# Minibinder substitutions against a DUF5615 protein

The target was a bacterial DUF5615 domain-containing protein.

Target sequence: MKFLIDECLHTSLVAVAQDHGHDCFHINWLGLSGETDWDLMPRIVAEDFTFVTNNARDFRKLYAKEALHAGLVIIVPQVLPALQRELFLATLDELANRNDLVNEVIEMTIEDGEAILTRYALPE

Starting binder: QDYYYIRVMLGGKSVEVEFTKEDVKNPEAYQKIKERLERLANSDDPRIRRLGKKALRALERRAKRLQ

Predicted complex (target, then binder):
């Protein structure tokens, strides 16, 4: 798969994806830092990125209007890079067991030390 | 497809549930899903018990948004 990691997530997620046989880029490395979400979406869709973000509210709204996309991954905000990597690893394990993420979302949260993965279609 | 898949994970163990909007809106179907998770939430294995309780809460939160 080809991942694009949002600005607010740690660059170390790139190595995690690459170690598992995926292409992965960080938004800072493509010179896309500071782009509005609205301006970023056409690039994400046109280049078939699977987008990884902690901004659930804004990107769920944008992806709800997108007829065809390569998937959205939402990682809980305000967690340190080590936990970001753990949650992203759990996402990659899910993707290894199932089809690609076309028109789907994976949300990763943690409650009392327990990781919770939720997967669903968007748009519905 | 309008399905939802939830997996709760701790220490190499997991509990999973999969359901549709139709499952949530059908009281008999929803009760069967809940009963399965309730059995796990009463497991003798403390890790499965914790995961079962968490999965049941996650199911209930998602189901509330679908009603």
């Amino acid at each position: 798969m080809k991942f694009l990691i949002d600005e607010c997530l740690h660059t170390s997620l790139v190595a995690v994806a690459q170690d598992h046989g995926h292409d992965c880029f960080h938004i800072n490395w493509l010179g896309l830092s500071g782009e509005t979400d609205w301006d970023l979406m056409p690039r994400i869709v046109a280049e078939d990125f699977t987008f990884v973000t902690n901004n659930a509210r804004d990107f769920r709204k944008l992806y709800a209007k997108e007829a065809l996309h390569a998937g959205l991954v939402i990682i809980v905000p305000q967690v340190l890079p080590a936990l970001q990597r753990e949650l992203f690893l759990a996402t990659l394990d899910e993707l290894a067991n199932r089809n690609d993420l076309v028109n789907e979302v994976i949300e990763m949260t943690i409650e009392d030390g327990e990781a919770i993965l939720t997967r669903y279609a968007l748009p519905e | 497809q309008d399905y939802y898949y939830i997996r709760v994970m701790l220490g190499g163990k997991s509990v999973e549930v999969e359901f549709t909007k139709e499952d949530v809106k059908n009281p008999e179907a929803y009760q069967k899903i809940k009963e399965r998770l309730e059995r796990l939430a009463n497991s003798d294995d403390p890790r499965i018990r914790r995961l079962g309780k968490k999965a049941l809460r996650a199911l209930e939160r998602r189901a509330k948004r679908l009603q």

The structures here were modeled, so every effect on binding is a prediction, not a measurement.

## The binder's first strand

Round 1 changed the binder's methionine 9 to glycine. Met9 had packed against the target's Ala115 and Leu117 and made a backbone hydrogen bond with Ala115. Predicted affinity was essentially unchanged, and the starting design remained the template. Glycine kept the backbone bond but lost the packing, suggesting that the side chain contributed little at this stage.

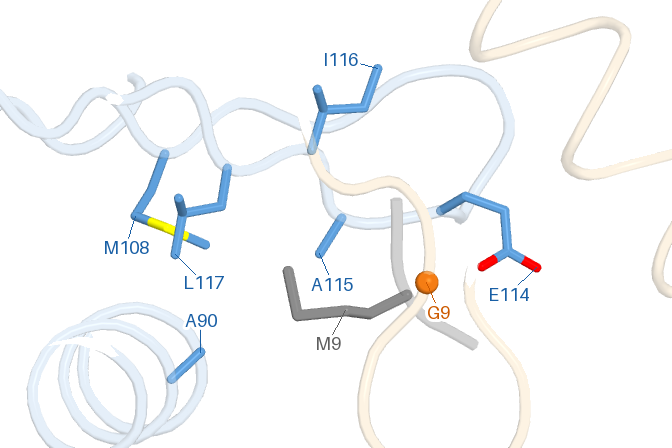
Methionine 9 to glycine near Ala115 and Leu117, with the old side chain gray, the new one orange and target residues blue. These views use one predicted model apiece and draw its polar contacts as dashes; the text counts only contacts that most of the models share.

Round 2 took leucine 10, which rested on the target's Glu114, to lysine. This came out far ahead in the prediction and became the template. Lys10 lay against both Gly113 and Glu114, and the binder's Lys54 gained a hydrogen bond to the target's Glu111 backbone. A long, positive side chain probably suited this acidic turn, although Lys10 formed no salt bridge.

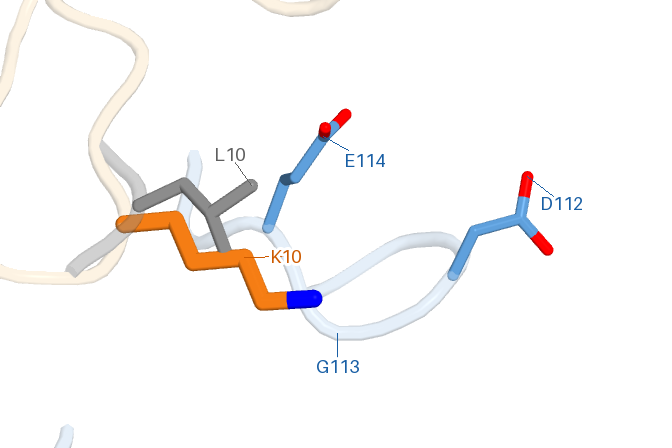
Leucine 10 to lysine beside the target's Asp112, Gly113 and Glu114.

## Where the strand and third helix meet the target

Round 3 combined arginine 7 to serine, methionine 9 to asparagine and arginine 50 to histidine. Arg7 had a salt bridge to the target's Glu94 and a backbone bond to Leu117, Met9 sat on Ala115, and Arg50 only grazed Glu114. By the model, the variant was much less likely to bind. It had no reliable placement on the target, and no single substitution could be blamed.

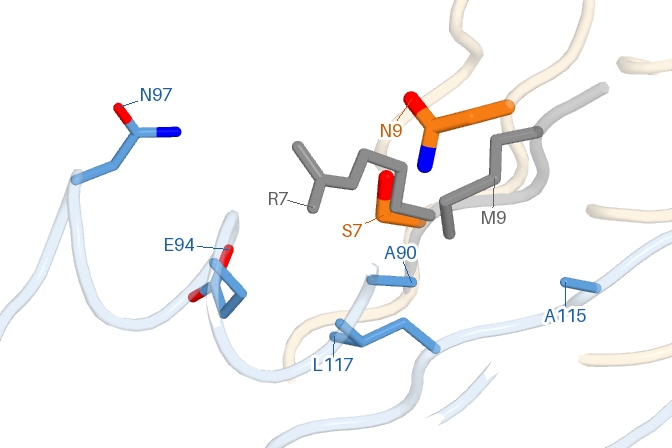
Arginine 7 to serine and methionine 9 to asparagine, with the target's Glu94, Ala115 and Leu117.

In round 4, aspartate 2 went to histidine, methionine 9 to arginine and lysine 54 to asparagine. Asp2 had brushed the target's Glu124, and Met9 lay on Ala115. Lys54 had touched Ile116 and formed salt bridges with Glu111, Asp112 and Glu114. The trio fell far behind in the prediction. With no dependable complex to inspect, the cause stayed unclear.

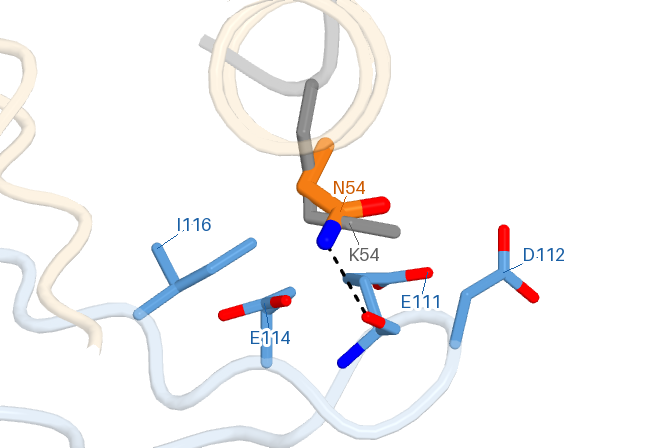
Lysine 54 to asparagine among the target's Glu111, Asp112, Glu114 and Ile116.

Round 5 changed only arginine 50, at the fringe of the target's Glu114, to glutamate. Predicted affinity was much lower. Glu50 made just as little contact, but the binder's Lys10 left Gly113, and Lys54 lost its salt bridge and hydrogen bond to Glu111. A negative charge was probably repelled by this acidic patch, even without close contact.

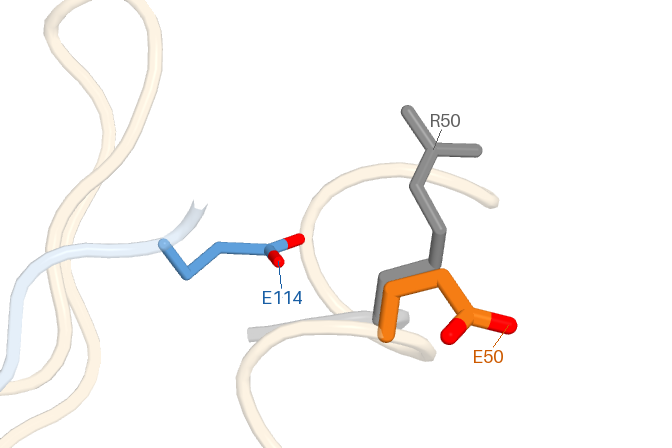
Arginine 50 to glutamate near the target's Glu114.

Round 6 switched arginine 7, the partner of the target's Glu94, to isoleucine. The design was far less likely to bind, according to the model. Ile7 kept the backbone bond to Leu117 and packed against that residue, but the salt bridge was gone. The added nonpolar contact apparently could not replace the charge pair.

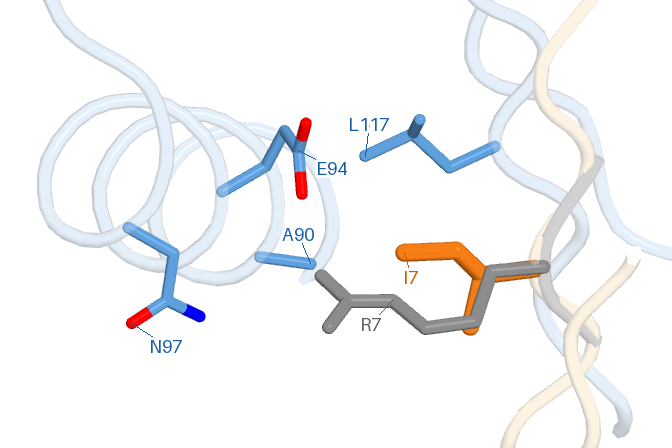
Arginine 7 to isoleucine, with the target's Glu94 and Leu117.

Round 7 took lysine 10, lying along the target's Gly113 and Glu114, to threonine. In the prediction it finished well behind the template. Thr10 reached only Glu114, and the binder's Lys54 lost its Glu111 salt bridge and Ile116 packing. Both leucine and threonine had now trailed lysine here, which pointed to a need for reach, positive charge or both.

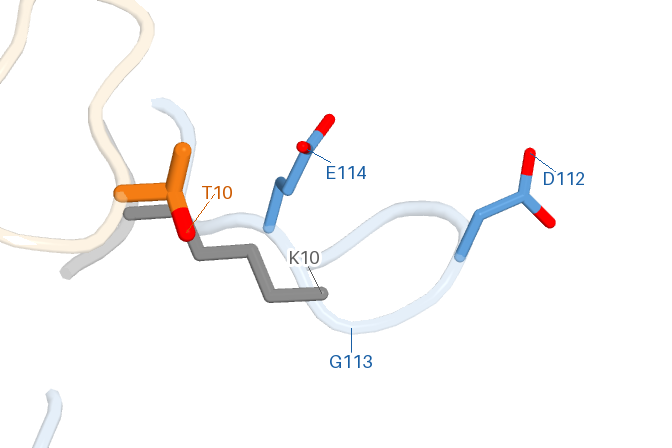
Lysine 10 to threonine beside the target's Gly113 and Glu114.

## Along the third helix

Round 8 changed arginine 62 to histidine. Arg62 had formed a salt bridge with the target's Glu107. Predicted affinity came out much lower. His62 settled against Thr118 instead, and the likely cost was that nothing took over the pairing with Glu107.

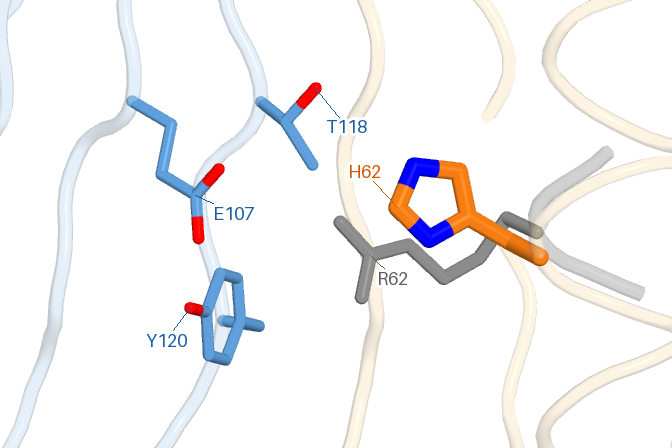
Arginine 62 to histidine near the target's Glu107, Thr118 and Tyr120.

Round 9 converted lysine 54 to glutamine, at the spot where it touched Ile116 and paired with the target's Glu111, Asp112 and Glu114. The model rated this design more likely to bind, and it became the template. Gln54 kept the Ile116 packing and the bond to the Glu111 backbone, and hydrogen-bonded to Glu114. The binder's Arg57 picked up Asp112, while Arg61 lost its salt bridge to Glu111. A neutral amide may have fitted this partly covered site at a lower cost of shedding water.

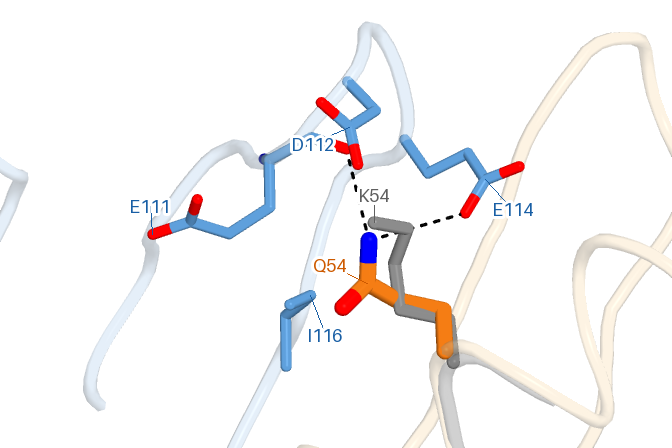
Lysine 54 to glutamine, facing the target's Glu111, Asp112, Glu114 and Ile116.

In round 10, leucine 51, which leaned on the target's Glu114, became glutamate. It came out far behind in the prediction, and no convincing complex formed. Like charges may have repelled, but losing leucine's nonpolar bulk could have been enough.

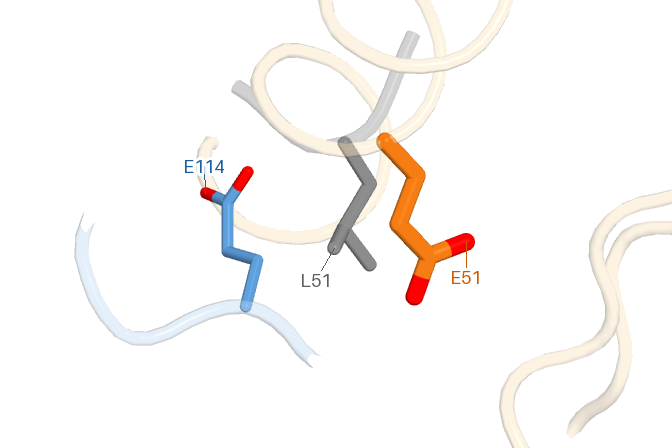
Leucine 51 to glutamate near the target's Glu114, with the variant overlaid on the earlier design's pose.

## Across the strands and helices

Round 11 grouped tyrosine 3 to proline, leucine 51 to glutamine and arginine 65 to glutamine. Tyr3 had packed and hydrogen-bonded with the target's Arg98, Leu51 touched Glu114, and Arg65 sat near the target's similarly charged Arg60. Binding was much less likely, by the model, which could not place the binder with confidence. Proline can disrupt a strand and glutamine made position 51 polar, but these effects were not separated.

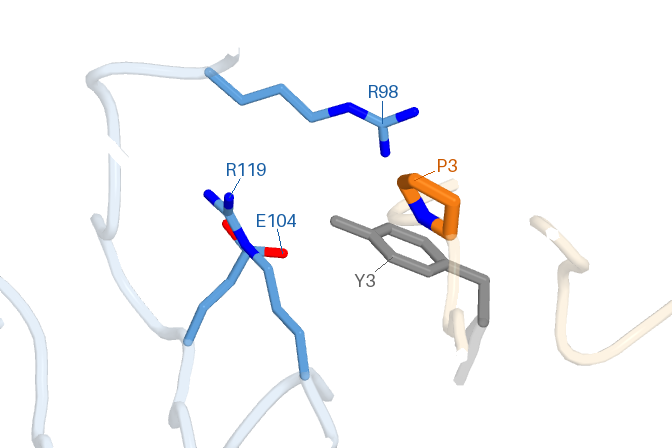
Tyrosine 3 to proline near the target's Arg98, Glu104 and Arg119.

Round 12 brought methionine 9 to leucine, glutamate 18 to methionine and lysine 21 to tryptophan. Met9 had contacted the target's Ala90 and Ala115, Glu18 skimmed Arg98, and Lys21 paired with Glu124. Predicted affinity was far lower, with no trustworthy binding arrangement. Removing the Glu124 salt bridge was one possible cause among several.

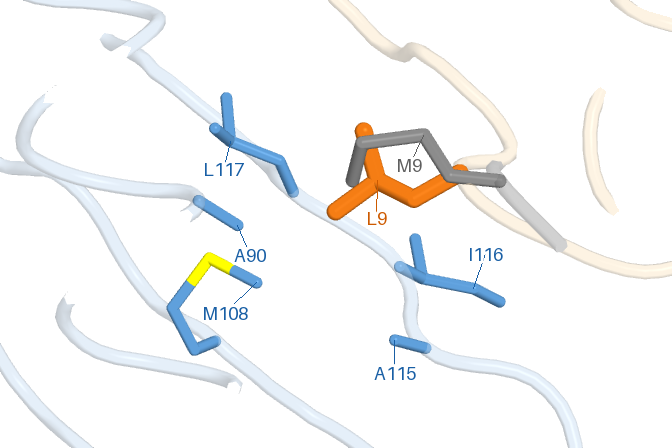
Methionine 9 to leucine, surrounded by the target's Ala90, Met108, Ala115 and Leu117.

Round 13 changed arginine 57 to proline, arginine 61 to glutamate and arginine 62 to tryptophan. Arg57 had paired with the target's Asp112 and Arg62 with Glu107, while Arg61 lightly touched Glu111 and Ile116. The prediction put this variant far behind. Trp62 packed against Glu107, Thr118 and Tyr120 and hydrogen-bonded to Thr118, but Pro57 and Glu61 made no lasting contact. Lost positive charge and a proline within the helix plausibly outweighed the new packing.

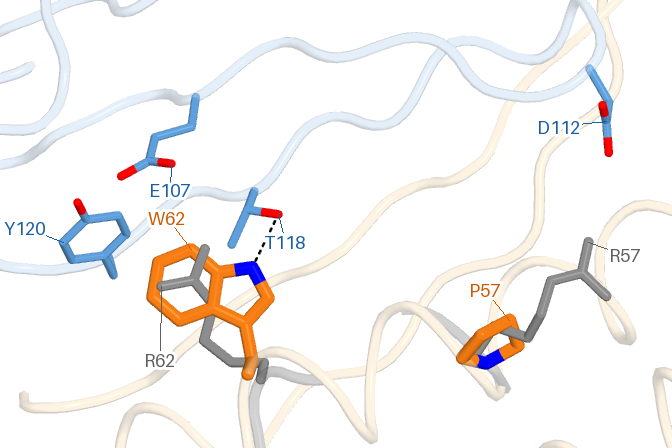
Arginine 62 to tryptophan and arginine 57 to proline, with the target's Glu107, Asp112, Thr118 and Tyr120.

Round 14 changed methionine 9 to asparagine on its own, where Met9 lay against the target's Ala90 and Ala115. The model judged it far less likely to bind and found no reliable pose. Since glycine had been tolerated, albeit in the starting design, a polar group in this nonpolar patch seemed a likelier problem than the missing methionine.

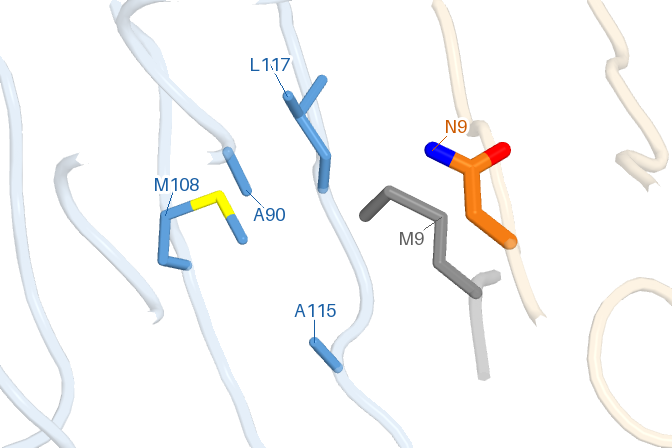
Methionine 9 to asparagine near the target's Ala90, Met108, Ala115 and Leu117.

Round 15 took leucine 51, still against the target's Glu114, to lysine. Predicted affinity was again much lower, and the binder's placement was uncertain. With both charges faring poorly here, leucine's nonpolar character was probably what mattered, perhaps also for holding the helix against the binder's own strand.

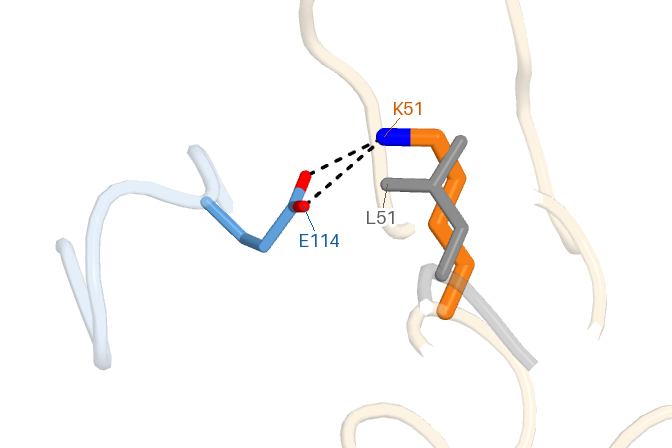
Leucine 51 to lysine beside the target's Glu114.

Round 16 combined arginine 7 to lysine, glutamate 38 to arginine and arginine 62 to methionine. Arg7 had paired with the target's Glu94 and Arg62 with Glu107, while Glu38 had no steady target contact. The set came out ahead in the prediction and became the template. Lys7 preserved the salt bridge and the Leu117 backbone bond, Arg38 stayed clear of the target, and Met62 packed on Thr118. The binder's Arg65 now paired with Glu107 and hydrogen-bonded to Tyr120. That handover, absent with His62, may have helped, though no substitution could be credited alone.

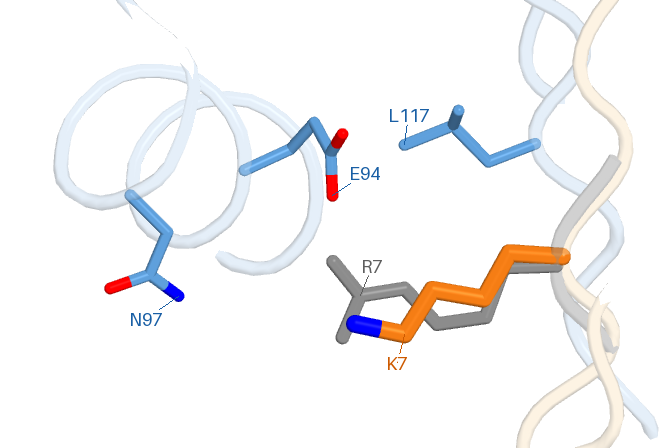
Arginine 7 to lysine, with the target's Glu94, Asn97 and Leu117.

Round 17 changed tyrosine 4 to phenylalanine, tyrosine 5 to phenylalanine and methionine 9 to glutamate. Tyr4 had rested on the target's Tyr120, Tyr5 on Arg98, Leu117 and Arg119, and Met9 on Ala115. By the model, this design was much less likely to bind, and it yielded no credible complex. Charge at position 9 was a reasonable suspect, but the lost tyrosine hydroxyls could not be excluded.

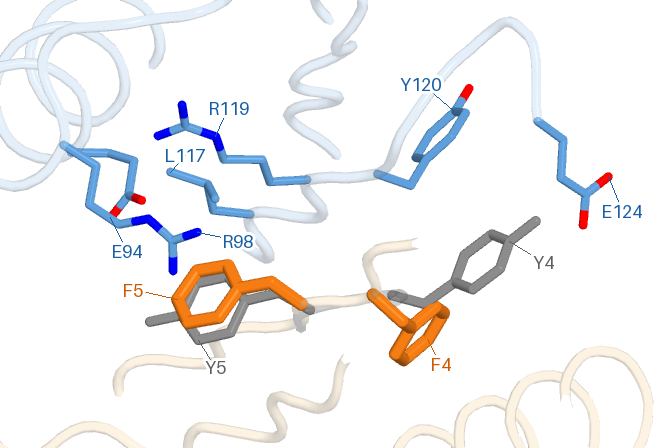
Tyrosines 4 and 5 to phenylalanine near the target's Arg98, Leu117, Arg119 and Tyr120.

## The whole interface

The best design was the template from round 16, carrying Lys7, Lys10, Arg38, Gln54 and Met62. Its predicted affinity was far higher than that of the starting binder, and its interface was modeled with confidence.

Final binder: QDYYYIKVMKGGKSVEVEFTKEDVKNPEAYQKIKERLRRLANSDDPRIRRLGKQALRALERMAKRLQ

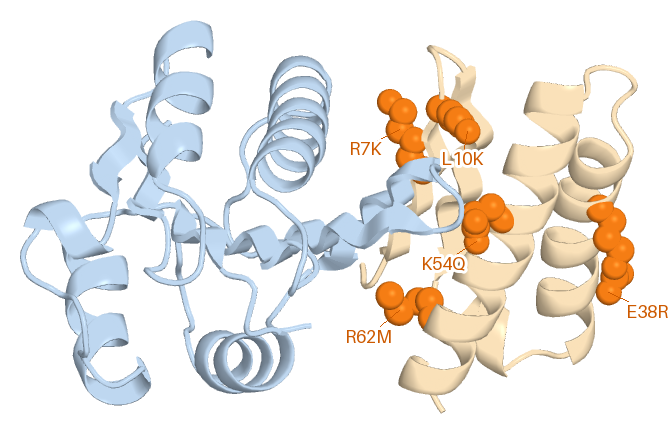
The final complex, with the target pale blue, the binder pale orange and side chains that differ from the start as orange spheres.

The predictions favored a binder strand paired through its backbone with the target's Ala115, Leu117 and Arg119. Along it, they preferred a positive side chain at position 7 for Glu94, lysine at 10 beside Gly113 and Glu114, and no polar group at 9. Tyr4, Tyr5 and Val8 supplied packing, and Lys21 paired with the target's Glu124, though none was tested alone.

On the binder's third helix, the model favored leucine at 51, glutamine at 54 and an arginine at 62 or 65 to meet the target's Glu107. The predictions argued against a negative charge at 50, either charge at 51, and leaving Glu94 or Glu107 without a partner. Positive charge generally suited this acidic face, but positions 51 and 54 did better in the model without it.